# Mutating a nanobody against Cgi121

The starting design is a 122-residue nanobody, modelled with all three complementarity-determining regions (CDRs) resting on helices and loops of its target, the regulatory protein Cgi121 from Methanocaldococcus jannaschii.

Target sequence: MIIRGIRGARINNEIFNLGLKFQILNADVVATKKHVLHAINQAKTKKPIAKSFWMEILVRASGQRQIHEAIKIIGAKDGNVCLICEDEETFRKIYELIGGEIDDSVLEINEDKERLIREIFKIRGFGNVVERVLEKIALIELKKE

Starting nanobody: EVQLVESGGGLVQPGGSLTLSCAASGFTSGIYAAAWYRQAPGKKRELVAGIYGGDITEYADSVKGRFTISRDNAKNSVYLQMNSLRAEDTAVYYCAADSPSDRPYSAFGAYWGQGTLVTVSS

Folding the sequences together gives this model.
């Protein structure tokens, strides 16, 4: 499984119609690679909310139970993305279509990104923003419906 | 520039069927996600069905097994097949769409149609 940050990507909707095993997130809402790894682990181990493992990653990373809310929160936009692929060949095929520069630093926290993440995930109070996001996505099991 | 036009609403008896259509135009990179919402008088607008990249679908519990969302990418069109209609399905139905190349943090369903009325009555 390949997890990479990409700066300046342009989303080509064709990527969703190739039958490839991948997910792509808005890196501006990703709280480091740790956030993504936790979402992947939940997609592997928890009762599925979505019908697809790759969509389950998006749902879990968002902290939402509904796909449309998950897409609103962390769905990829043109710009900084986190690309999650089954293997190297899938990564190469997607990257060829979206372009940009491979740059894992887009996954890291900075001051502007921390403010955005706190607003989106409704994080109040003190504490490390990454740990707060992990708590939010862990609590999705307690939100029935 | 961007337009969504719904059609197919009307009056139908309980147990009947309707097909709603949503024609989209003006998207620069096509439609990434589309959904049908409905709003009954005095109620909040609610998600009915969504269809996303890779033809992943989502349905409200109240319509599972009765409604089917689909799309035709060549025509930039989205459809809602509604079967076994009930009085509680009476509402104005709205098509909504979004695209990854459109504005970040667009309100969910950044683009909306004007709606089409479905009335289920004896």
């Amino acid at each position: 499984m390949i997890i990479r940050g990409i700066r300046g990507a342009r989303i080509n909707n064709e990527i969703f119609n190739l039958g490839l095993k991948f997910q792509i997130l808005n890196a501006d809402v990703v709280a480091t690679k740790k956030h993504v790894l936790h979402a992947i682990n939940q997609a592997k181990t928890k009762k599925p909310i979505a019908k697809s493992f790759w969509m389950e990653i998006l749902v879990r990373a968002s902290g939402q139970r509904q796909i449309h809310e998950a897409i609103k929160i962390i769905g990829a936009k043109d710009g900084n993305v986190c690309l999650i692929c089954e293997d190297e060949e899938t990564f190469r095929k997607i990257y060829e279509l979206i372009g940009g520069e491979i740059d894992d630093s887009v996954l890291e926290i900075n001051e502007d990104k921390e403010r955005l993440i706190r607003e989106i995930f409704k994080i109040r109070g003190f504490g490390n923003v990454v740990e707060r996001v992990l708590e939010k996505i862990a609590l999705i099991e307690l939100k029935k419906e | 520039e961007v337009q969504l036009v719904e059609s197919g609403g009307g009056l139908v008896q309980p147990g009947g069927s309707l097909t709603l259509s949503c024609a989209a135009s003006g998207f620069t990179s096509g439609i990434y996600a589309a959904a049908w919402y409905r709003q009954a008088p005095g109620k909040k607008r609610e998600l009915v069905a969504g269809i996303y990249g890779g033809d992943i679908t989502e349905y409200a519990d109240s319509v599972k097994g009765r409604f089917t969302i689909s799309r035709d990418n060549a025509k930039n069109s989205v459809y809602l097949q509604m079967n076994s209609l009930r009085a509680e399905d009476t509402a104005v139905y709205y098509c909504a769409a979004d695209s990854p190349s459109d504005r970040p943090y667009s309100a969910f369903g950044a683009y909306w149609g004007q709606g089409t009325l479905v009335t289920v009555s004896s």

Numbering runs sequentially along each chain, without an antibody scheme. The binder's CDR1 sets Tyr32 against target Phe16 and Ile71. In CDR2, Tyr52 and Glu58 meet target Ile67 and His68, while in CDR3, Pro100 lies against target Ile11. All structures and outcomes here are computed, with nothing measured in a laboratory.

## Asp98Tyr and Tyr105Gln

Binder Asp98 has no steady target contact, while Tyr105 rests on target Leu116 and Ile120. Are Asp98Tyr and Tyr105Gln likely to hurt the interaction?

No, they are predicted to help, and this candidate becomes the parent sequence, the basis for further mutations. Tyr98 meets target Ile71 and hydrogen-bonds to the backbone of target Ala76, while Gln105 has no lasting partner. The new contacts may outweigh those lost, though neither mutation is tested alone.

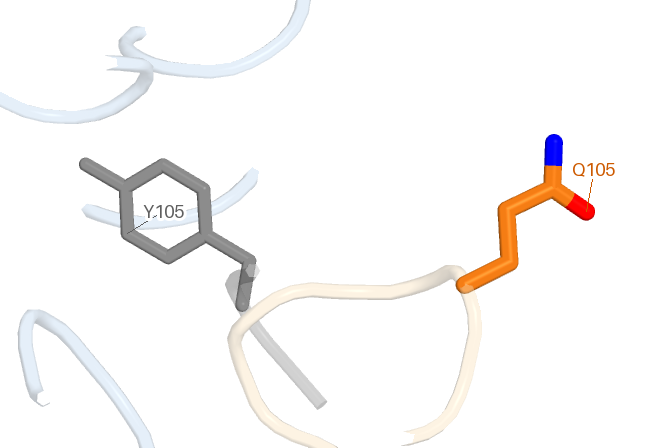
Tyr105Gln, with the old binder overlaid on the new pose, the old side chain gray and the new orange; target residues, blue in close-ups, are too distant to appear. Here and below, any dashes link polar atoms that lie close in one sampled model; only those that persist from model to model count as bonds in the text.

## Ser29Arg

Binder Ser29 hydrogen-bonds through its backbone to target Asn13. Imagine a candidate differing from the parent sequence only by Ser29Arg: how would its predicted affinity compare?

It is computed to be roughly unchanged, and the mutation is dropped. Arg29 forms a salt bridge with target Asp78 and lies along target Arg10, Ile11 and Asn12. Repulsion from that positively charged Arg10 may cancel the gain.

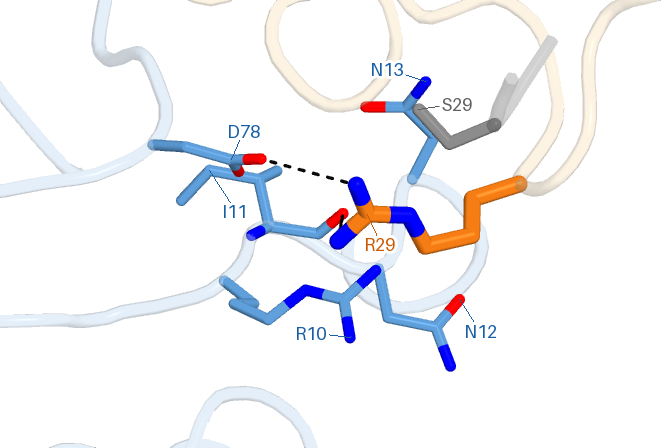
Ser29Arg with target Arg10, Ile11, Asn12, Asn13 and Asp78.

## Tyr98Asp and Pro100Ser

Binder Tyr98 contacts target Ile71 and Ala76, while Pro100 touches target Ile11 and shares a backbone hydrogen bond with target Asp78. Will Tyr98Asp and Pro100Ser let the modelled binder engage more strongly?

No, far less strongly by prediction, so the parent sequence stays. The candidate cannot be placed reliably. Removing an aromatic contact and a rigid proline together may leave CDR3 poorly anchored.

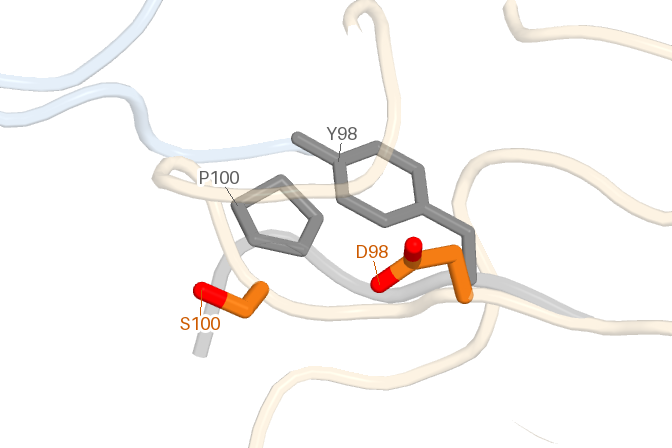
Pro100Ser and Tyr98Asp, with the old binder overlaid on the new pose and no target residue near enough to draw.

## Gly54His and Glu58Phe

Binder Gly54 grazes target Phe16, and Glu58 hydrogen-bonds to the backbone of target Ile67. Are Gly54His and Glu58Phe tolerated without loss of predicted affinity?

No, much of it is lost, and both are discarded. No dependable pose emerges. Phenylalanine cannot make glutamate's hydrogen bond, and histidine may crowd the space glycine leaves, so either could be responsible.

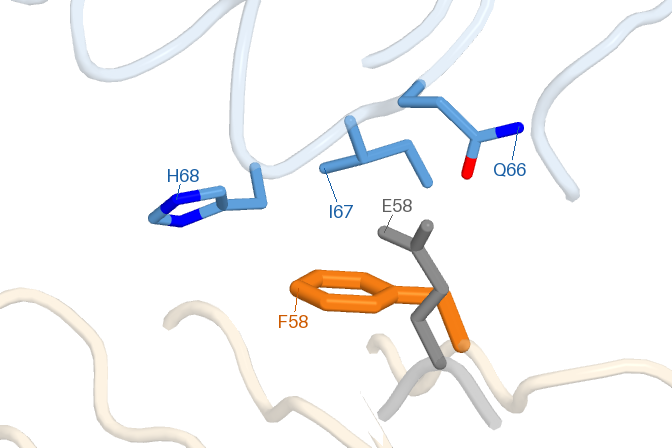
Glu58Phe with target Gln66, Ile67 and His68.

## Ile56Gln and Ser101Tyr

Binder Ile56 rests against target Met55, and Ser101 skims target Ile11 and Asp78. What is your verdict on Ile56Gln with Ser101Tyr: a help, a hindrance or neither?

A large hindrance, according to the prediction, and neither is kept. The pose is too uncertain for contacts to explain the loss or assign it to one mutation.

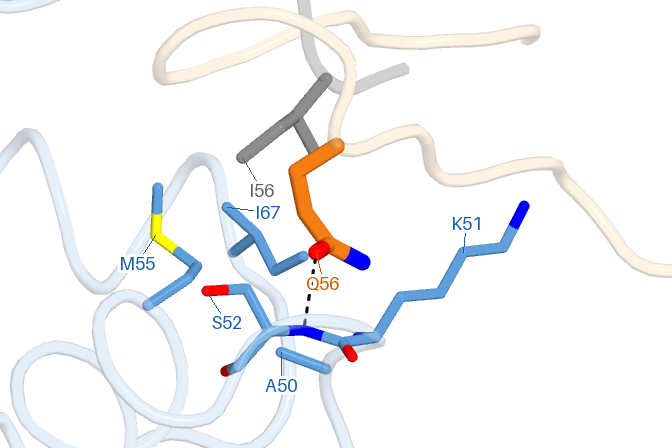
Ile56Gln with target Ala50, Lys51, Ser52, Met55 and Ile67.

## Ser29Arg, Asp102Lys and Gln105Tyr

Binder Ser29 bonds to target Asn13, while Asp102 and Gln105 lack steady partners. Are Ser29Arg, Asp102Lys and Gln105Tyr likely to hurt the interaction?

No, it is predicted to stay about the same, and the parent sequence stands. Arg29 and Lys102 both reach target Asp78, and Tyr105 meets target Lys72, Ile73, Lys77 and Ile120. However, the pose shifts and binder Tyr98 loses target Ile71 and Ala76, perhaps offsetting the additions.

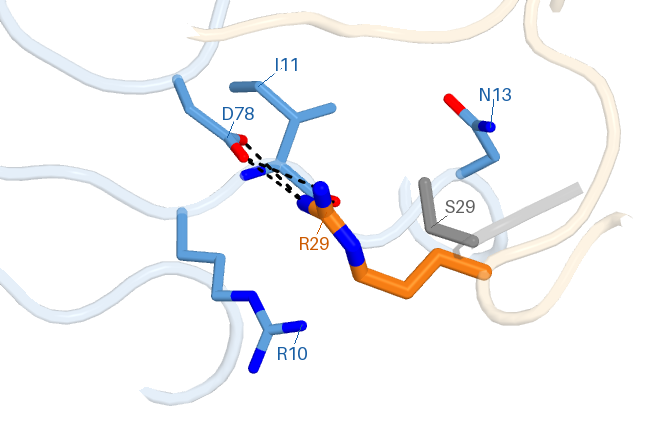
Ser29Arg with target Arg10, Ile11, Asn13 and Asp78.

## Arg103Tyr

Binder Arg103 hydrogen-bonds to the target backbone at Lys72 and Gly75 and leans on target Lys77. With Arg103Tyr as the only difference, how would predicted affinity compare?

It comes out comparable, and the mutation is not adopted. Tyr103 still touches target Lys77 and bonds to the backbone of target Asp78, while binder Tyr98 moves from target Ile71 and Ala76 to Lys72. This looks like an even exchange.

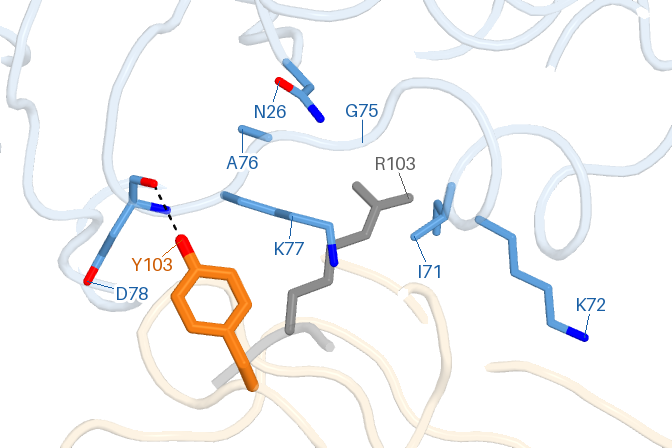
Arg103Tyr with target residues including Lys72, Gly75, Lys77 and Asp78.

## Gly53Met, Asp102Lys and Gln105Tyr

Binder Gly53 only brushes target Phe16, and Asp102 and Gln105 make no consistent contact. Will Gly53Met, Asp102Lys and Gln105Tyr strengthen the modelled engagement?

Yes, stronger binding is predicted, and all three enter the parent sequence. Met53 nestles against target Phe16, Met55 and Ile71, whereas Lys102 has no steady partner and Tyr105 just reaches target Leu116. The hydrogen bond to target Ala76 passes from binder Tyr98 to Tyr32. Covering the hydrophobic patch is a plausible explanation, though no candidate isolates Met53.

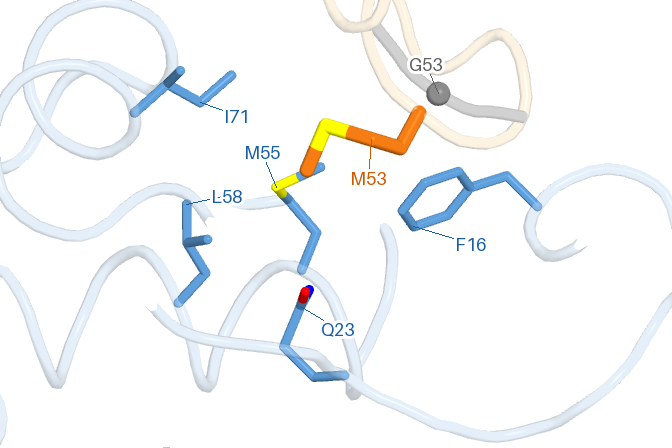
Gly53Met with target Phe16, Gln23, Met55, Leu58 and Ile71.

## Pro100His

Binder Pro100 sits against target Ile11 and Lys77, its backbone bonded to that of target Asp78. Is Pro100His tolerated without loss of predicted affinity?

No, computed affinity falls, so proline stays. His100 keeps the backbone bond and adds hydrogen bonds to target Asn13 and Ala76, but no longer rests on Lys77. Binder Glu58 also loses some contacts. Proline's shape and rigidity may matter more than extra polar bonds.

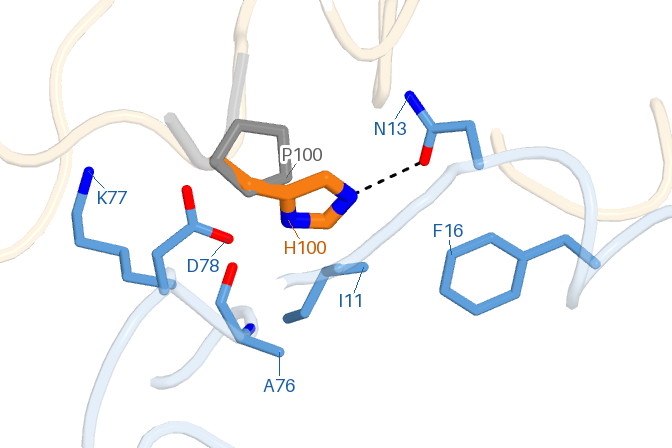
Pro100His with target residues including Ile11, Asn13, Ala76, Lys77 and Asp78.

## Tyr32Phe and Ile56Asp

Binder Tyr32 touches target Phe16, Ile71 and Gly75 and bonds to the backbone of target Ala76, while Ile56 touches target Met55. Are Tyr32Phe and Ile56Asp a help, a hindrance or neither?

A predicted hindrance, and the pair is set aside. The pose shifts, leaving Phe32 against target Asn13 and Phe16 without the Ala76 bond. Asp56 bonds to the target backbone at Lys51 and Ser52. Losing the tyrosine hydroxyl may unseat CDR1, but this candidate alone cannot separate the mutations.

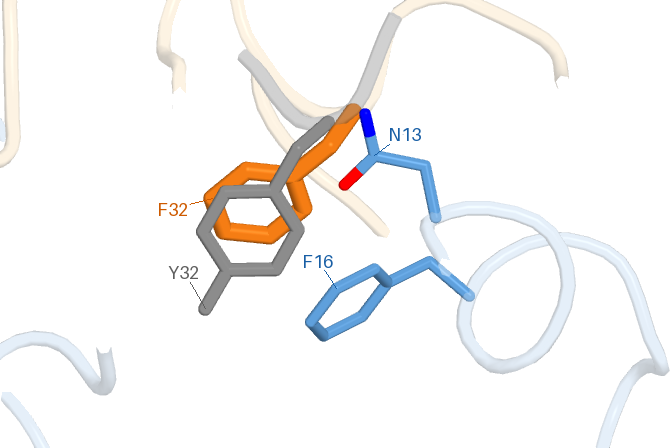
Tyr32Phe with target Asn13 and Phe16, the old binder overlaid on the new pose.

## Ile56Asp

Binder Ile56 makes a hydrophobic contact with target Met55. Is Ile56Asp by itself likely to hurt the interaction?

No, it is predicted to help, and it joins the parent sequence. Asp56 retains target Met55, adds Ala50 and Lys51, and hydrogen-bonds to the Lys51 and Ser52 backbone and the Ser52 side chain. A short carboxylate seems well matched to this target loop's hydrogen-bond donors. The comparison also identifies Tyr32Phe as the liability in the previous candidate.

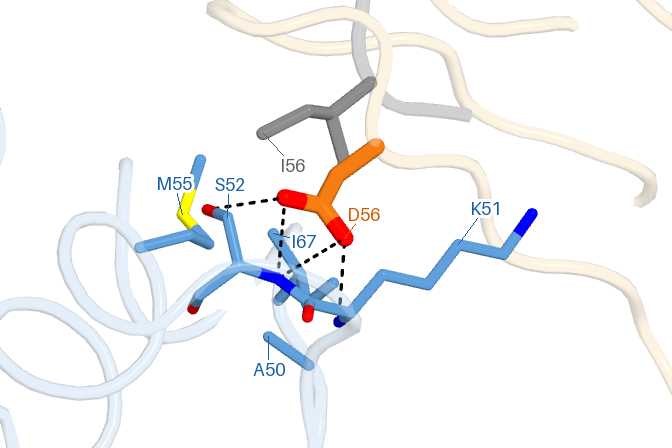
Ile56Asp with target Ala50, Lys51, Ser52, Met55 and Ile67.

## Ile31Ser, Glu58Gln and Pro100Asn

Binder Ile31 bonds through its backbone to target Asn13, Glu58 hydrogen-bonds to target Ile67 and His68, and Pro100 contacts target Ile11, Lys77 and Asp78. Imagine Ile31Ser, Glu58Gln and Pro100Asn together: how would predicted affinity compare?

It is computed to be far lower, so the parent sequence is retained. No trustworthy pose remains. Losing glutamate's charge or proline's rigidity could contribute, but the three effects cannot be separated.

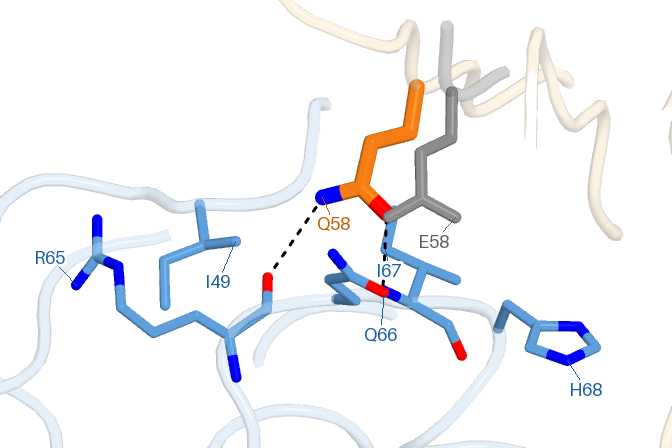
Glu58Gln with target Ile49, Arg65, Gln66, Ile67 and His68.

## Pro100Gly

Binder Pro100 presses against target Ile11 and Lys77 and pairs with the backbone of target Asp78. Will Pro100Gly let the modelled binder engage more strongly?

No, weaker binding is predicted, and the mutation is dropped. Gly100 preserves the backbone bond but loses both packing contacts. Having no side chain, it probably also loosens the loop.

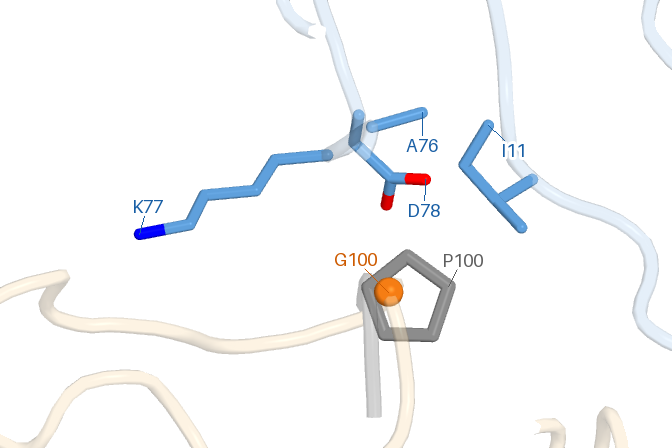
Pro100Gly with target Ile11, Ala76, Lys77 and Asp78.

## Pro100Ser and Arg103Tyr

Binder Pro100 has those same contacts, while Arg103 now only skirts target Gly75, Ala76 and Lys77. Are Pro100Ser and Arg103Tyr tolerated without loss of predicted affinity?

No, the expected affinity drops, and neither is kept. Ser100 hydrogen-bonds to target Ile11 and Asp78, and Tyr103 bonds to target Asn26 and touches Lys77. Arg103Tyr is neutral in an earlier parent sequence, so losing proline is the likelier cause.

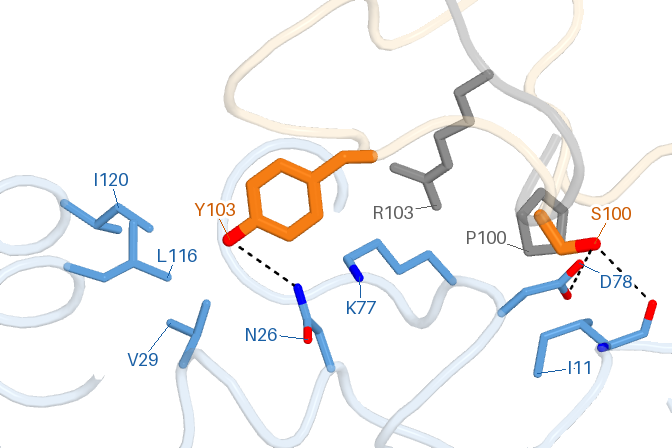
Pro100Ser and Arg103Tyr with target residues including Ile11, Asn26, Lys77 and Asp78.

## Tyr52Thr and Met53Thr

Binder Tyr52 covers target Ile67, His68 and Ile71, and Met53 covers target Phe16 and Met55. What is your verdict on Tyr52Thr with Met53Thr: a help, a hindrance or neither?

A large predicted hindrance, so the parent sequence stands. The candidate finds no convincing placement. Two short threonines probably cannot span this largely hydrophobic surface, though their separate effects are unknown.

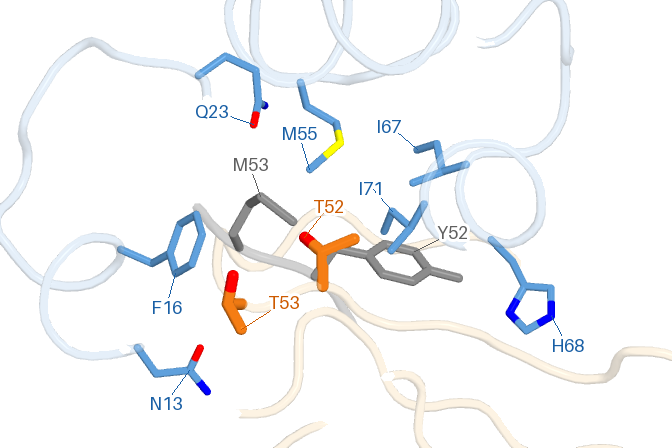
Tyr52Thr and Met53Thr with target residues including Phe16, Met55, Ile67, His68 and Ile71.

## What Cgi121 wants from a binder

The best design carries Gly53Met, Ile56Asp, Asp98Tyr and Asp102Lys, with Tyr105 restored. It is predicted to bind far better than the starting design, with moderate confidence in its modelled interface.

Final sequence: EVQLVESGGGLVQPGGSLTLSCAASGFTSGIYAAAWYRQAPGKKRELVAGIYMGDDTEYADSVKGRFTISRDNAKNSVYLQMNSLRAEDTAVYYCAAYSPSKRPYSAFGAYWGQGTLVTVSS

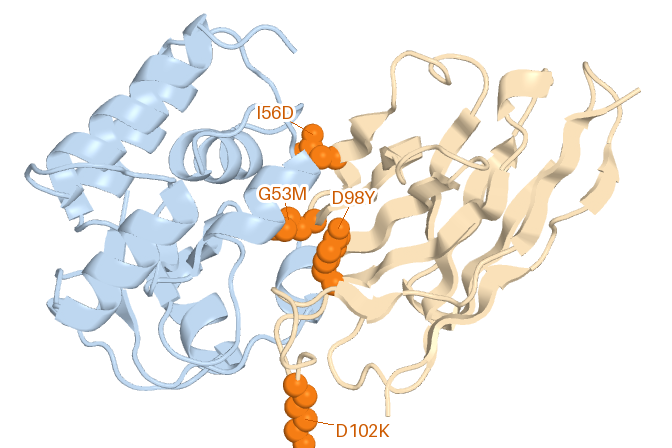
The final complex, with the target pale blue, the binder pale orange and side chains that differ from the start as orange spheres.

The predictions favor large, mostly hydrophobic side chains at binder positions 52 and 53, over target Phe16, Met55, Ile67 and Ile71. Beside them, they favor carboxylates that accept backbone hydrogen bonds: Asp56 at target Lys51 and Ser52, and probably Glu58 at target Ile67 and His68. They also favor Tyr32, whose hydroxyl appears to hold target Ala76, and Pro100 against target Ile11 and Lys77. Binder Tyr98 and Lys102 arrive alongside other mutations and are not among the final interface's main contacts, so their value is uncertain.

The predictions argue against replacing binder Pro100, removing the Tyr32 hydroxyl or shrinking positions 52 and 53 together. Changing Glu58 looks risky, though it is never tested alone. Extra contacts bring no predicted gain here when they come with a nearby like charge or displace as much as they add.